Designing a nanobody against toxin HigB-2

Our target is toxin HigB-2: MLFIETHIFTEDVKELLNDDEYREFQQFMADNPDWGDVIQNTGGLRKIRWAARGKGKRGGVRVIYYHKVTESQIRLLLIYKKGVQDDLSEGDKRQLRALTEGW

Our starting nanobody, numbered sequentially rather than by an antibody scheme, is: QVQLVESGGGLVQAGGSLRLSCAASGSISNFFFIGWYRQAPGKQRELVAVILGDGAPGYADSVEGRSTISSDNAKNTVYLQLSSLKPEDTAVYYCNARARSKSGYTPSPEYWGQGTQVTVSS

Computed backbone of the complex, before any changes:
């Protein structure tokens, strides 16, 4: 399984997960590439809620990613902590669809 | 609070080109999306182009092949190059950005510029 990170993801994951936690996340994704929920109208992006072992439900992160099955790739777009409201707006989905066209 | 200031609009003949600029008052690396929308008279505002933080671009069908979005992180500026302009490209063009939050707030703040007029004469 190949992991491809956006620059934003690369910067933010360093602030949110330590190295051991990120390795745990990558192993989970390699074993469960379709675990995240499909985000409607984004061209197949998924959102997963994940927390490292030993973290409570408040210690989790949200990851937006794409699983390119034909190339065994996971493309990691965004990572952030759970907020008060975590639904993407219709404008956000339209922007994501424009970005993912041709993936 | 981030401010977005558009420039580069104007009157141009059909077939011509313009480069629009969106200058941000803060680092553009703090955004998920930076993009351009437009609104023609009597129409709803529509997406034109968007760029994600790694420079990956996306385009609406109406401008694909006739537009290029790019960024200059050192200048905190995003550009929209429009070419082969048509009268139907006449609109107010708005810069838009969605901030990111590493500490877990979603939805993150969204910012809009005041717009720049593009008028394409036949």
């Amino acid at each position: 399984m190949l992991f491809i990170e956006t620059h934003i993801f690369t910067e933010d994951v360093k602030e949110l997960l330590n190295d051991d936690e990120y390795r745990e996340f990558q192993q989970f994704m390699a074993d469960n590439p379709d675990w995240g929920d499909v985000i409607q109208n984004t061209g197949g992006l998924r959102k997963i809620r994940w927390a490292a072992r030993g973290k409570g439900k408040r210690g989790g992160v949200r990851v937006i990613y794409y699983h390119k099955v034909t190339e065994s790739q996971i493309r990691l777009l965004l990572i952030y902590k759970k907020g008060v409201q975590d639904d993407l707006s219709e404008g956000d989905k339209r922007q994501l669809r424009a970005l993912t066209e041709g993936w | 609070q981030v401010q977005l200031v558009e420039s580069g609009g104007g009157l141009v003949q059909a077939g011509g080109s313009l480069r629009l600029s969106c200058a941000a008052s803060g680092s553009i690396s703090n955004f998920f999306f930076i993009g351009w929308y437009r609104q023609a008279p009597g129409k709803q505002r529509e997406l034109v182009a968007v760029i994600l933080g790694d420079g990956a671009p996306g385009y609406a069908d109406s401008v694909e092949g006739r537009s290029t979005i790019s960024s200059d992180n050192a200048k905190n500026t995003v550009y929209l190059q429009l070419s082969s302009l048509k009268p139907e490209d006449t609109a107010v063009y708005y810069c838009n950005a969605r901030a990111r939050s590493k500490s877990g707030y979603t939805p993150s703040p969204e910012y809009w510029g005041q717009g720049t007029q593009v008028t394409v004469s036949s």

Every structure and outcome here is computed, and none has been confirmed by experiment.

We begin with N96S in the binder's CDR3. The variant is predicted to associate about as readily as the template, our best design so far. Asn96 hydrogen bonds to target Gln95, which the shorter serine hardly reaches. Binder Tyr105 gains a hydrogen bond to target Asp92, perhaps compensating. We keep Asn96.

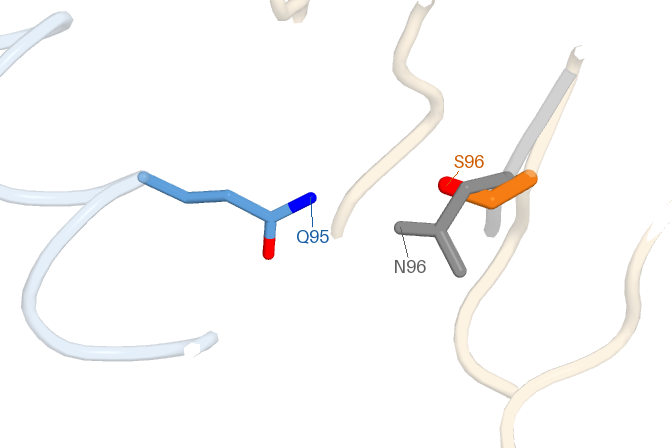
N96S beside target Gln95, with the old side chain in gray, the new one in orange and the target in blue. Here and below, any dashes link polar atoms that lie close in one sampled model; the text follows the consensus of the predictions, so the two can differ.

Round two is G58L/G104A, in CDR2 and CDR3, and the modelled interface is far worse than the template's. Gly58 grazes target Ala98 and Leu99, and Gly104 grazes target Lys81. The variant cannot be placed reliably. One of these sites may need glycine's small size or flexibility, but we cannot tell which. Both glycines stay.

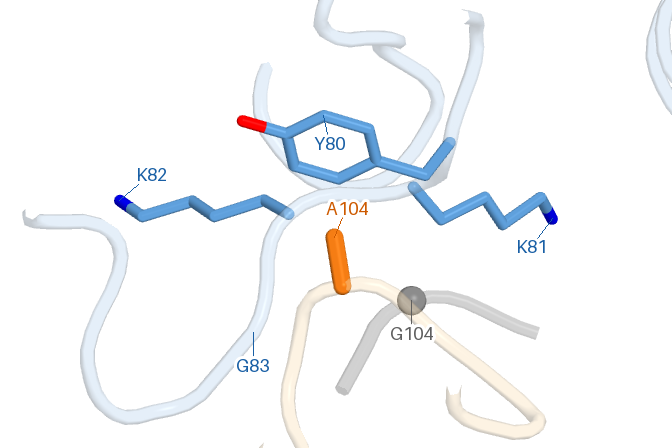
G104A, laid onto the earlier pose, with target Tyr80, Lys81, Lys82 and Gly83.

Round three tries L52F in CDR2. The predicted verdict is greatly reduced binding. Leu52 rests against target Leu77 and Leu99, while the phenylalanine variant finds no dependable binding position. Both side chains are hydrophobic, so the trouble may be the size and rigidity of the ring. Leucine stays.

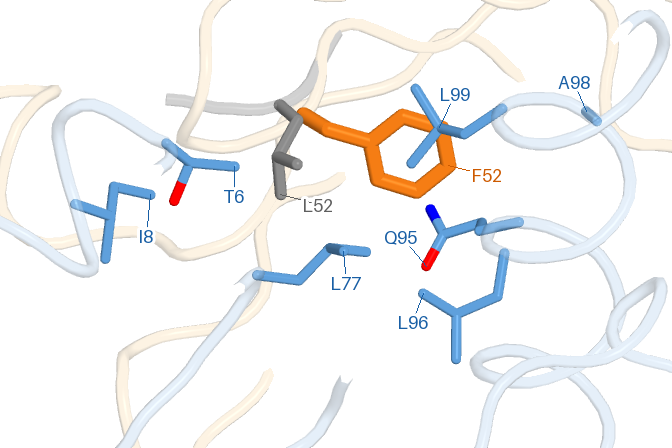
L52F, laid onto the earlier pose, with target residues including Leu77 and Leu99.

In round four, R98H in CDR3 shows essentially unchanged predicted binding. Arg98 lies against target Asp92, forms a salt bridge with it and hydrogen bonds to target Ser89. Histidine merely brushes Asp92. Those polar links may add little net benefit, as often happens where water competes for them. The template stands.

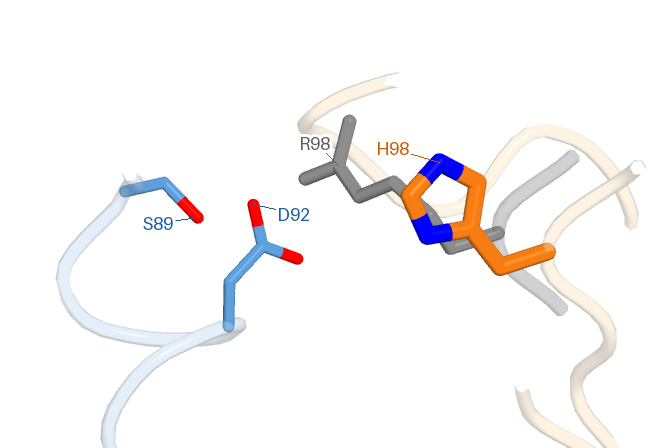
R98H with target Ser89 and Asp92.

Round five brings P57E in CDR2, and we expect this variant to associate about as readily as the template. Proline only skims target Leu99, and glutamate skims Ala98 and Leu99. So peripheral a position seems able to accept a charge without profiting from it. We keep proline.

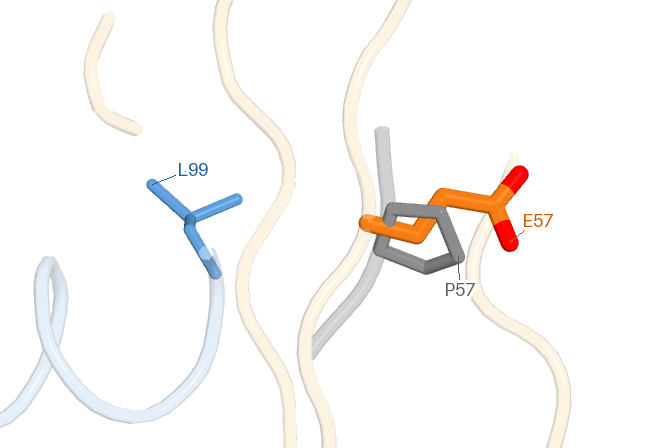
P57E beside target Leu99.

For round six, A56Y in CDR2, the computed interface is likely equal to the template's. Alanine scarcely meets target Leu99, whereas tyrosine reaches target Thr6 and Trp103 and packs against them. The contacts do not explain why this extra packing earns nothing. Ala56 remains.

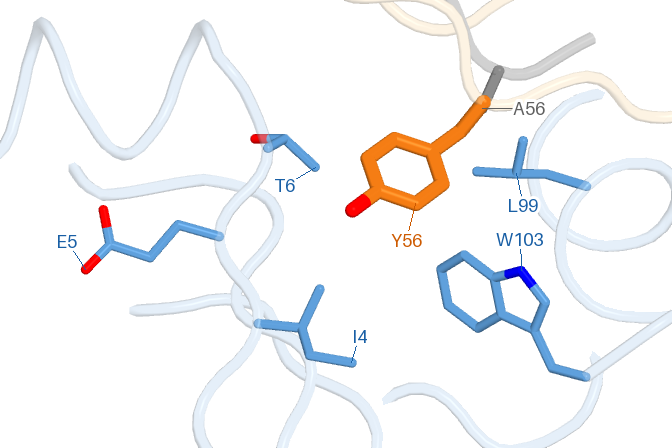
A56Y with target residues including Thr6, Leu99 and Trp103.

Round seven is F33H in CDR1, and the computed verdict is much weaker binding. Phe33 lies along a target helix, touching Asp92, Gln95, Leu96 and Leu99. With histidine, no trustworthy pose emerges. A smaller, more polar ring is probably a poor partner for those two leucines, and we retain phenylalanine.

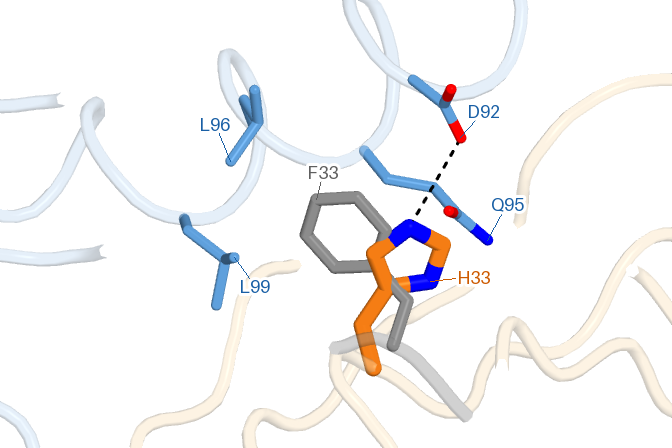
F33H with target Asp92, Gln95, Leu96 and Leu99.

In round eight, K102D in CDR3 shows about the same predicted binding. Lys102 makes only glancing contact with target Asp12, Glu15 and Leu16, and aspartate has no consistent partner. Since even reversing the charge near two acidic residues has little effect, this side chain seems to contribute little. Lysine stays.

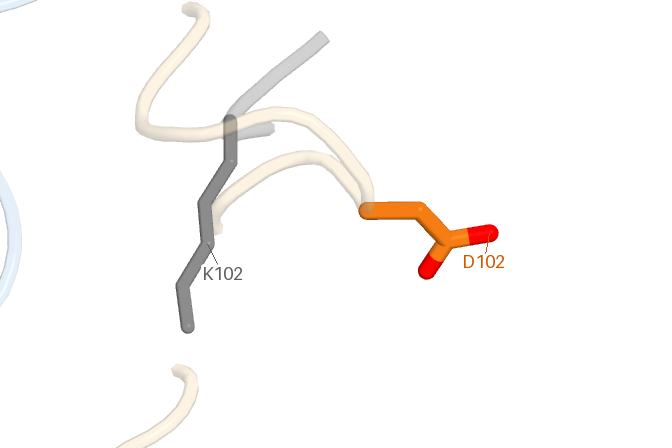
K102D, with the old binder laid onto the new pose and no target residue near enough to draw.

Round nine tries Y105F in CDR3. The variant is predicted to associate more readily than the template. Tyr105 has no stable contact, but phenylalanine settles against target Leu78, Tyr80, Leu88 and Asp92. The only chemical difference is a hydroxyl, and removing it plausibly makes the ring easier to bury in this largely hydrophobic patch. This becomes our template.

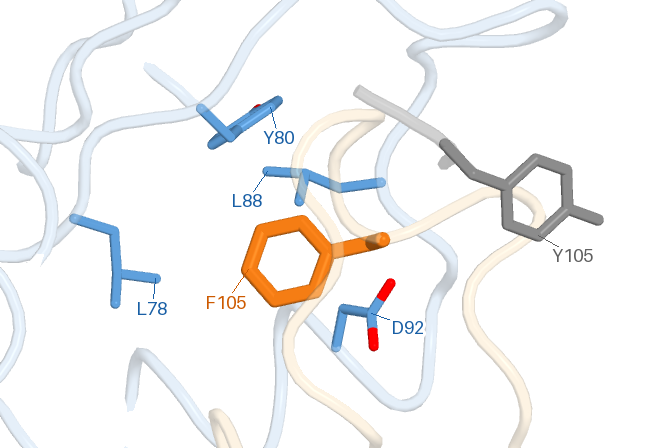
Y105F with target Leu78, Tyr80, Leu88 and Asp92, the old binder laid onto the new pose.

Round ten is G55E/S103W, in CDR2 and CDR3, and its modelled interface is likely better than the template's. Where Gly55 has no lasting contact, glutamate packs against target Thr6 and His7 and hydrogen bonds to the His7 backbone. Ser103 shares a backbone hydrogen bond with target Gly83, while tryptophan instead lays its broad ring against Lys81 and Gly83. Binder Asp54 also gains a hydrogen bond to target His7, and binder Thr106 to the backbone of target Asp87. We cannot divide the credit, and both substitutions go forward.

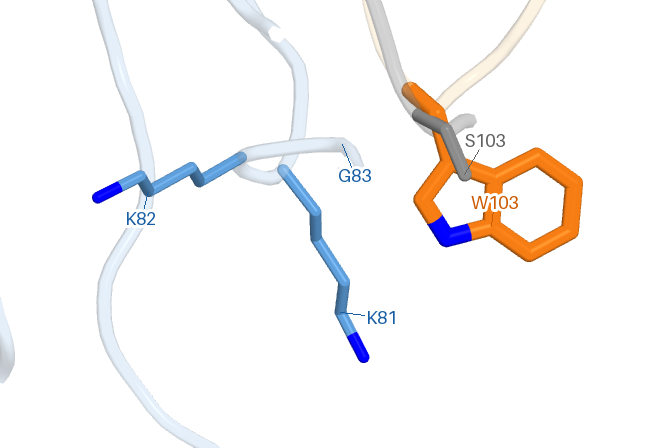
S103W with target Lys81, Lys82 and Gly83.

Round eleven brings T106Y in CDR3, and the predicted verdict is improved binding. Threonine touches target Gln85 and bonds to the Asp87 backbone. Tyrosine nestles against target Tyr80, Leu88 and Asp92, much of the patch where binder Phe105 first settled. It hydrogen bonds to target Asp92 and the Ser89 backbone, while its own backbone pairs with Lys81 and Gly83. This mix of burial and hydrogen bonding apparently outweighs losses elsewhere, including binder Leu52's contact with target Leu77. Tyr106 joins the template.

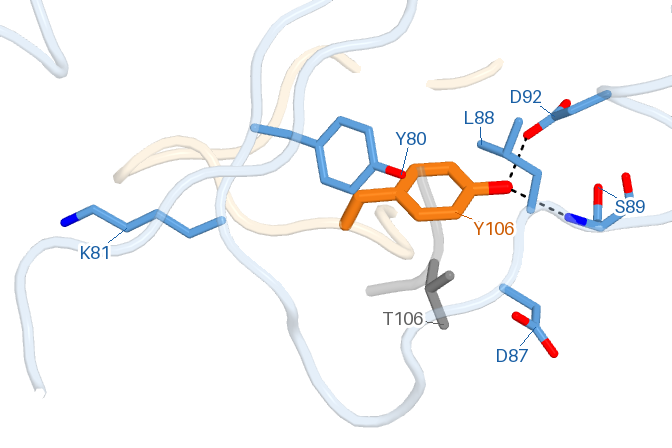
T106Y with target residues including Tyr80, Leu88, Ser89 and Asp92, the old binder laid onto the new pose.

In round twelve, Y59F/Y106F, in CDR2 and CDR3, shows reduced predicted binding. Position 59 just grazes target Ala98 either way. Phe106 still meets target Tyr80, Leu88 and Asp92, but the tyrosine's hydrogen bonds are gone, and binder Pro107 loses target Gly83 and Val84. The missing hydroxyl at 106 is the likelier cause, though the pair does not isolate it. Both tyrosines stay.

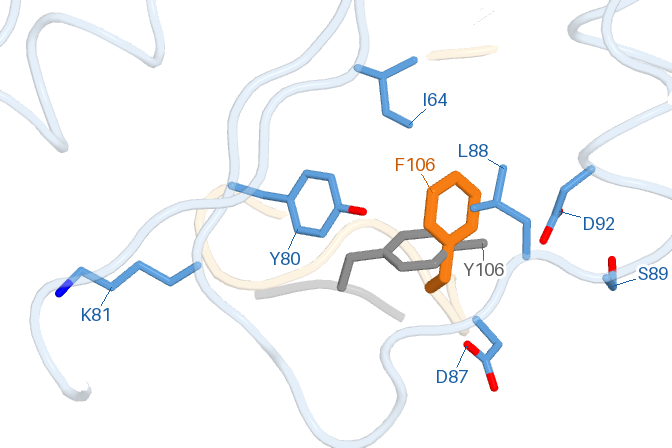
Y106F with target residues including Tyr80, Leu88, Ser89 and Asp92.

Round thirteen is F32V/E55L, in CDR1 and CDR2, and the variant is expected to associate more readily than the template. Phe32 touches target Ile8 and Leu78, and valine keeps only Leu78. Leu55 gives up glutamate's bond to the target His7 backbone, keeps Thr6 and adds target Leu77 and Trp103, natural partners for a nonpolar side chain. Binder Asp54 picks up that backbone bond, and both it and Leu52 gain target Thr6, although binder Arg98 loses target Ser89. Closer CDR2 packing may explain the gain, but either substitution could contribute. We adopt both.

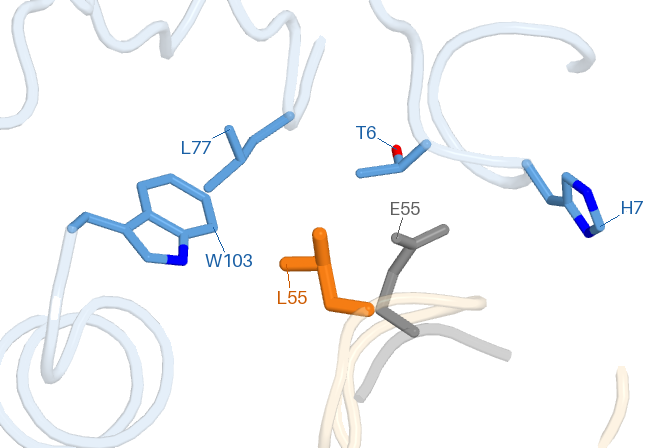
E55L with target Thr6, His7, Leu77 and Trp103.

For round fourteen, G104N in CDR3, the computed interface is likely on a par with the template's. Asparagine preserves glycine's backbone hydrogen bond with target Lys81 and adds contact with target Leu16. There is evidently room for a side chain in this template, but no clear reward, so Gly104 remains.

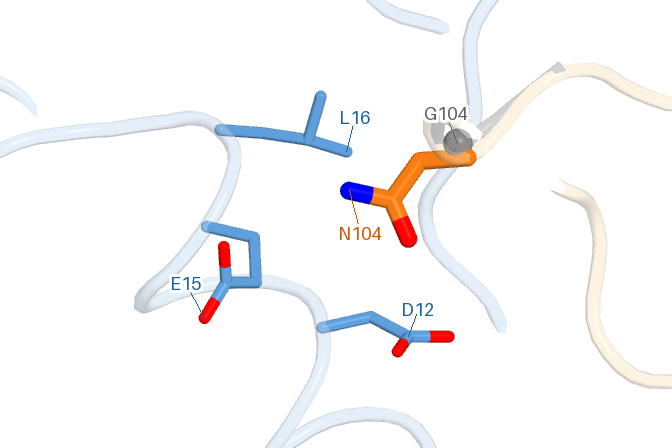
G104N with target Asp12, Glu15 and Leu16.

Round fifteen tries F33Q/R98N, in CDR1 and CDR3. The modelled verdict is sharply reduced binding. Gln33 offers a hydrogen bond to target Gln95 in place of phenylalanine's packing across Gln95, Leu96 and Leu99, and Asn98 loses the salt bridge to target Asp92. The binder shifts, and its Val32 and Val50 part from target Leu78 and Gln95, respectively. The earlier histidine substitutions point to losing Phe33 as the likelier cause. Neither change is kept.

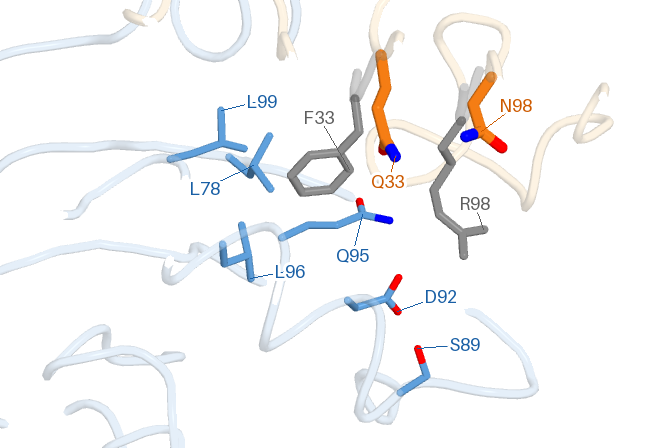
F33Q/R98N with target residues including Asp92, Gln95, Leu96 and Leu99.

In round sixteen, L52Y/F105Y, in CDR2 and CDR3, shows weaker predicted binding. Tyr52 keeps leucine's contacts with target Thr6 and Leu99, trades Leu78 for Ile8 and Leu77, and bonds to the Leu77 backbone. Tyr105 extends phenylalanine's contact with target Lys81 to Lys82 and Gly83. Yet binder Val32, Leu55 and Tyr106 lose target Leu78, Leu77 and Asp87, respectively. A ring at 52 may crowd its neighbors, which would also fit L52F, though position 105 could share the blame. The template stands.

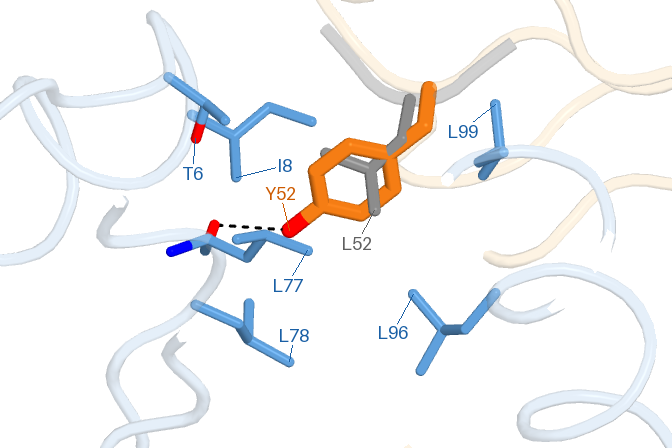
L52Y with target residues including Thr6, Ile8, Leu77, Leu78 and Leu99.

Round seventeen brings R100L in CDR3, predicted to associate less readily than the template. Arg100 leans on target Ile8 and forms a salt bridge with Asp12. Leucine turns to target Leu78 and Tyr80 instead, while binder Asp54 and Gly104 lose hydrogen bonds to target His7 and Lys81. The new hydrophobic contacts seem not to repay these polar losses. We keep arginine.

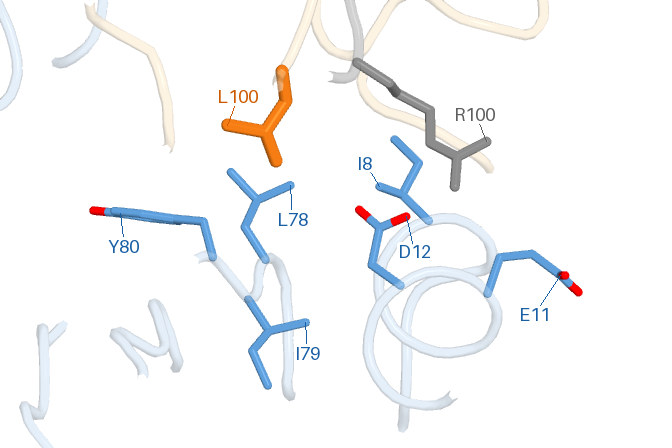
R100L with target residues including Ile8, Asp12, Leu78 and Tyr80.

Round eighteen is D54P/Y59V, both in CDR2, and the modelled interface is far poorer than the template's. Asp54 touches target Thr6 and His7, bonding to both the side chain and backbone of His7. Proline retains only packing against His7, and binder Leu55 loses target Leu77 and Trp103. Position 59 remains at the fringe of target Ala98. Proline probably both removes an anchor and distorts the loop, though valine may matter too. We take neither.

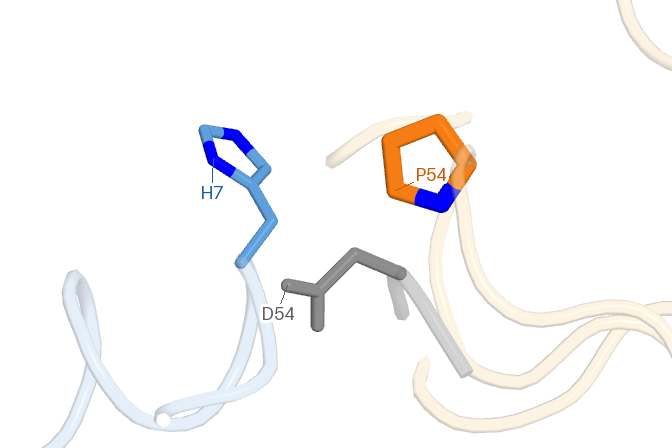
D54P beside target His7, with the old binder laid onto the new pose.

Round nineteen tries G58R in CDR2, and the predicted verdict is greatly reduced binding. Where glycine hardly meets target Ala98 and Leu99, arginine presses against both and against Glu101, bonding to its backbone. Elsewhere, binder Tyr106 loses packing against target Asp92, while binder Phe33 gains it. The contacts alone do not explain so large a drop. Together with G58L/G104A, it suggests that position 58 needs glycine's small size or backbone freedom. Glycine stays.

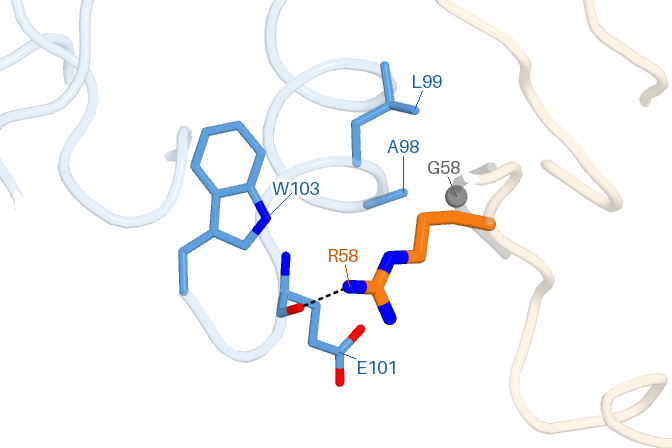
G58R with target Ala98, Leu99, Glu101 and Trp103.

Our best design therefore carries F32V/G55L/S103W/Y105F/T106Y. Its interface is modelled with confidence, and it is predicted to bind far better than the starting nanobody.

Its sequence is: QVQLVESGGGLVQAGGSLRLSCAASGSISNFVFIGWYRQAPGKQRELVAVILGDLAPGYADSVEGRSTISSDNAKNTVYLQLSSLKPEDTAVYYCNARARSKWGFYPSPEYWGQGTQVTVSS

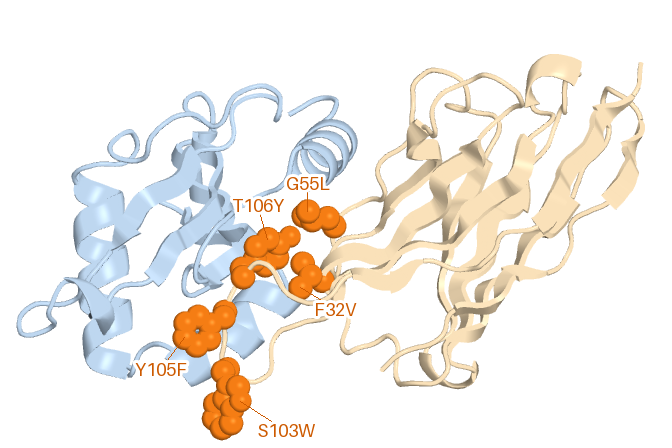
The whole final complex, with the target in pale blue, the binder in pale orange and side chains that differ from the start as orange spheres.

So what does HigB-2 want from a binder? The predictions favor a closely fitted hydrophobic center: binder Phe33 against target Gln95, Leu96 and Leu99, binder Leu52 against target Leu78 and Leu99, and binder Leu55, introduced alongside Val32, against target Leu77 and Trp103. In CDR3 they favor aromatic rings, with phenylalanine at 105 and tyrosine at 106, where the ring meets target Tyr80 and Leu88 and the hydroxyl can bond to Asp92. Binder Trp103 is supported only as part of a pair.

Around that center, they favor particular polar anchors: binder Asp54 at target His7, binder Arg100 at target Asp12, and CDR3 backbone pairing with target Lys81 and Gly83. Binder positions 56, 57, 96, 98, 102 and 104 each tolerate the single substitution tried there. The predictions argue against a polar residue at 33, a ring at 52, bulk at 58, and stripping the hydrogen-bonding groups from 54, 100 or 106, even where the replacement makes new contacts of its own.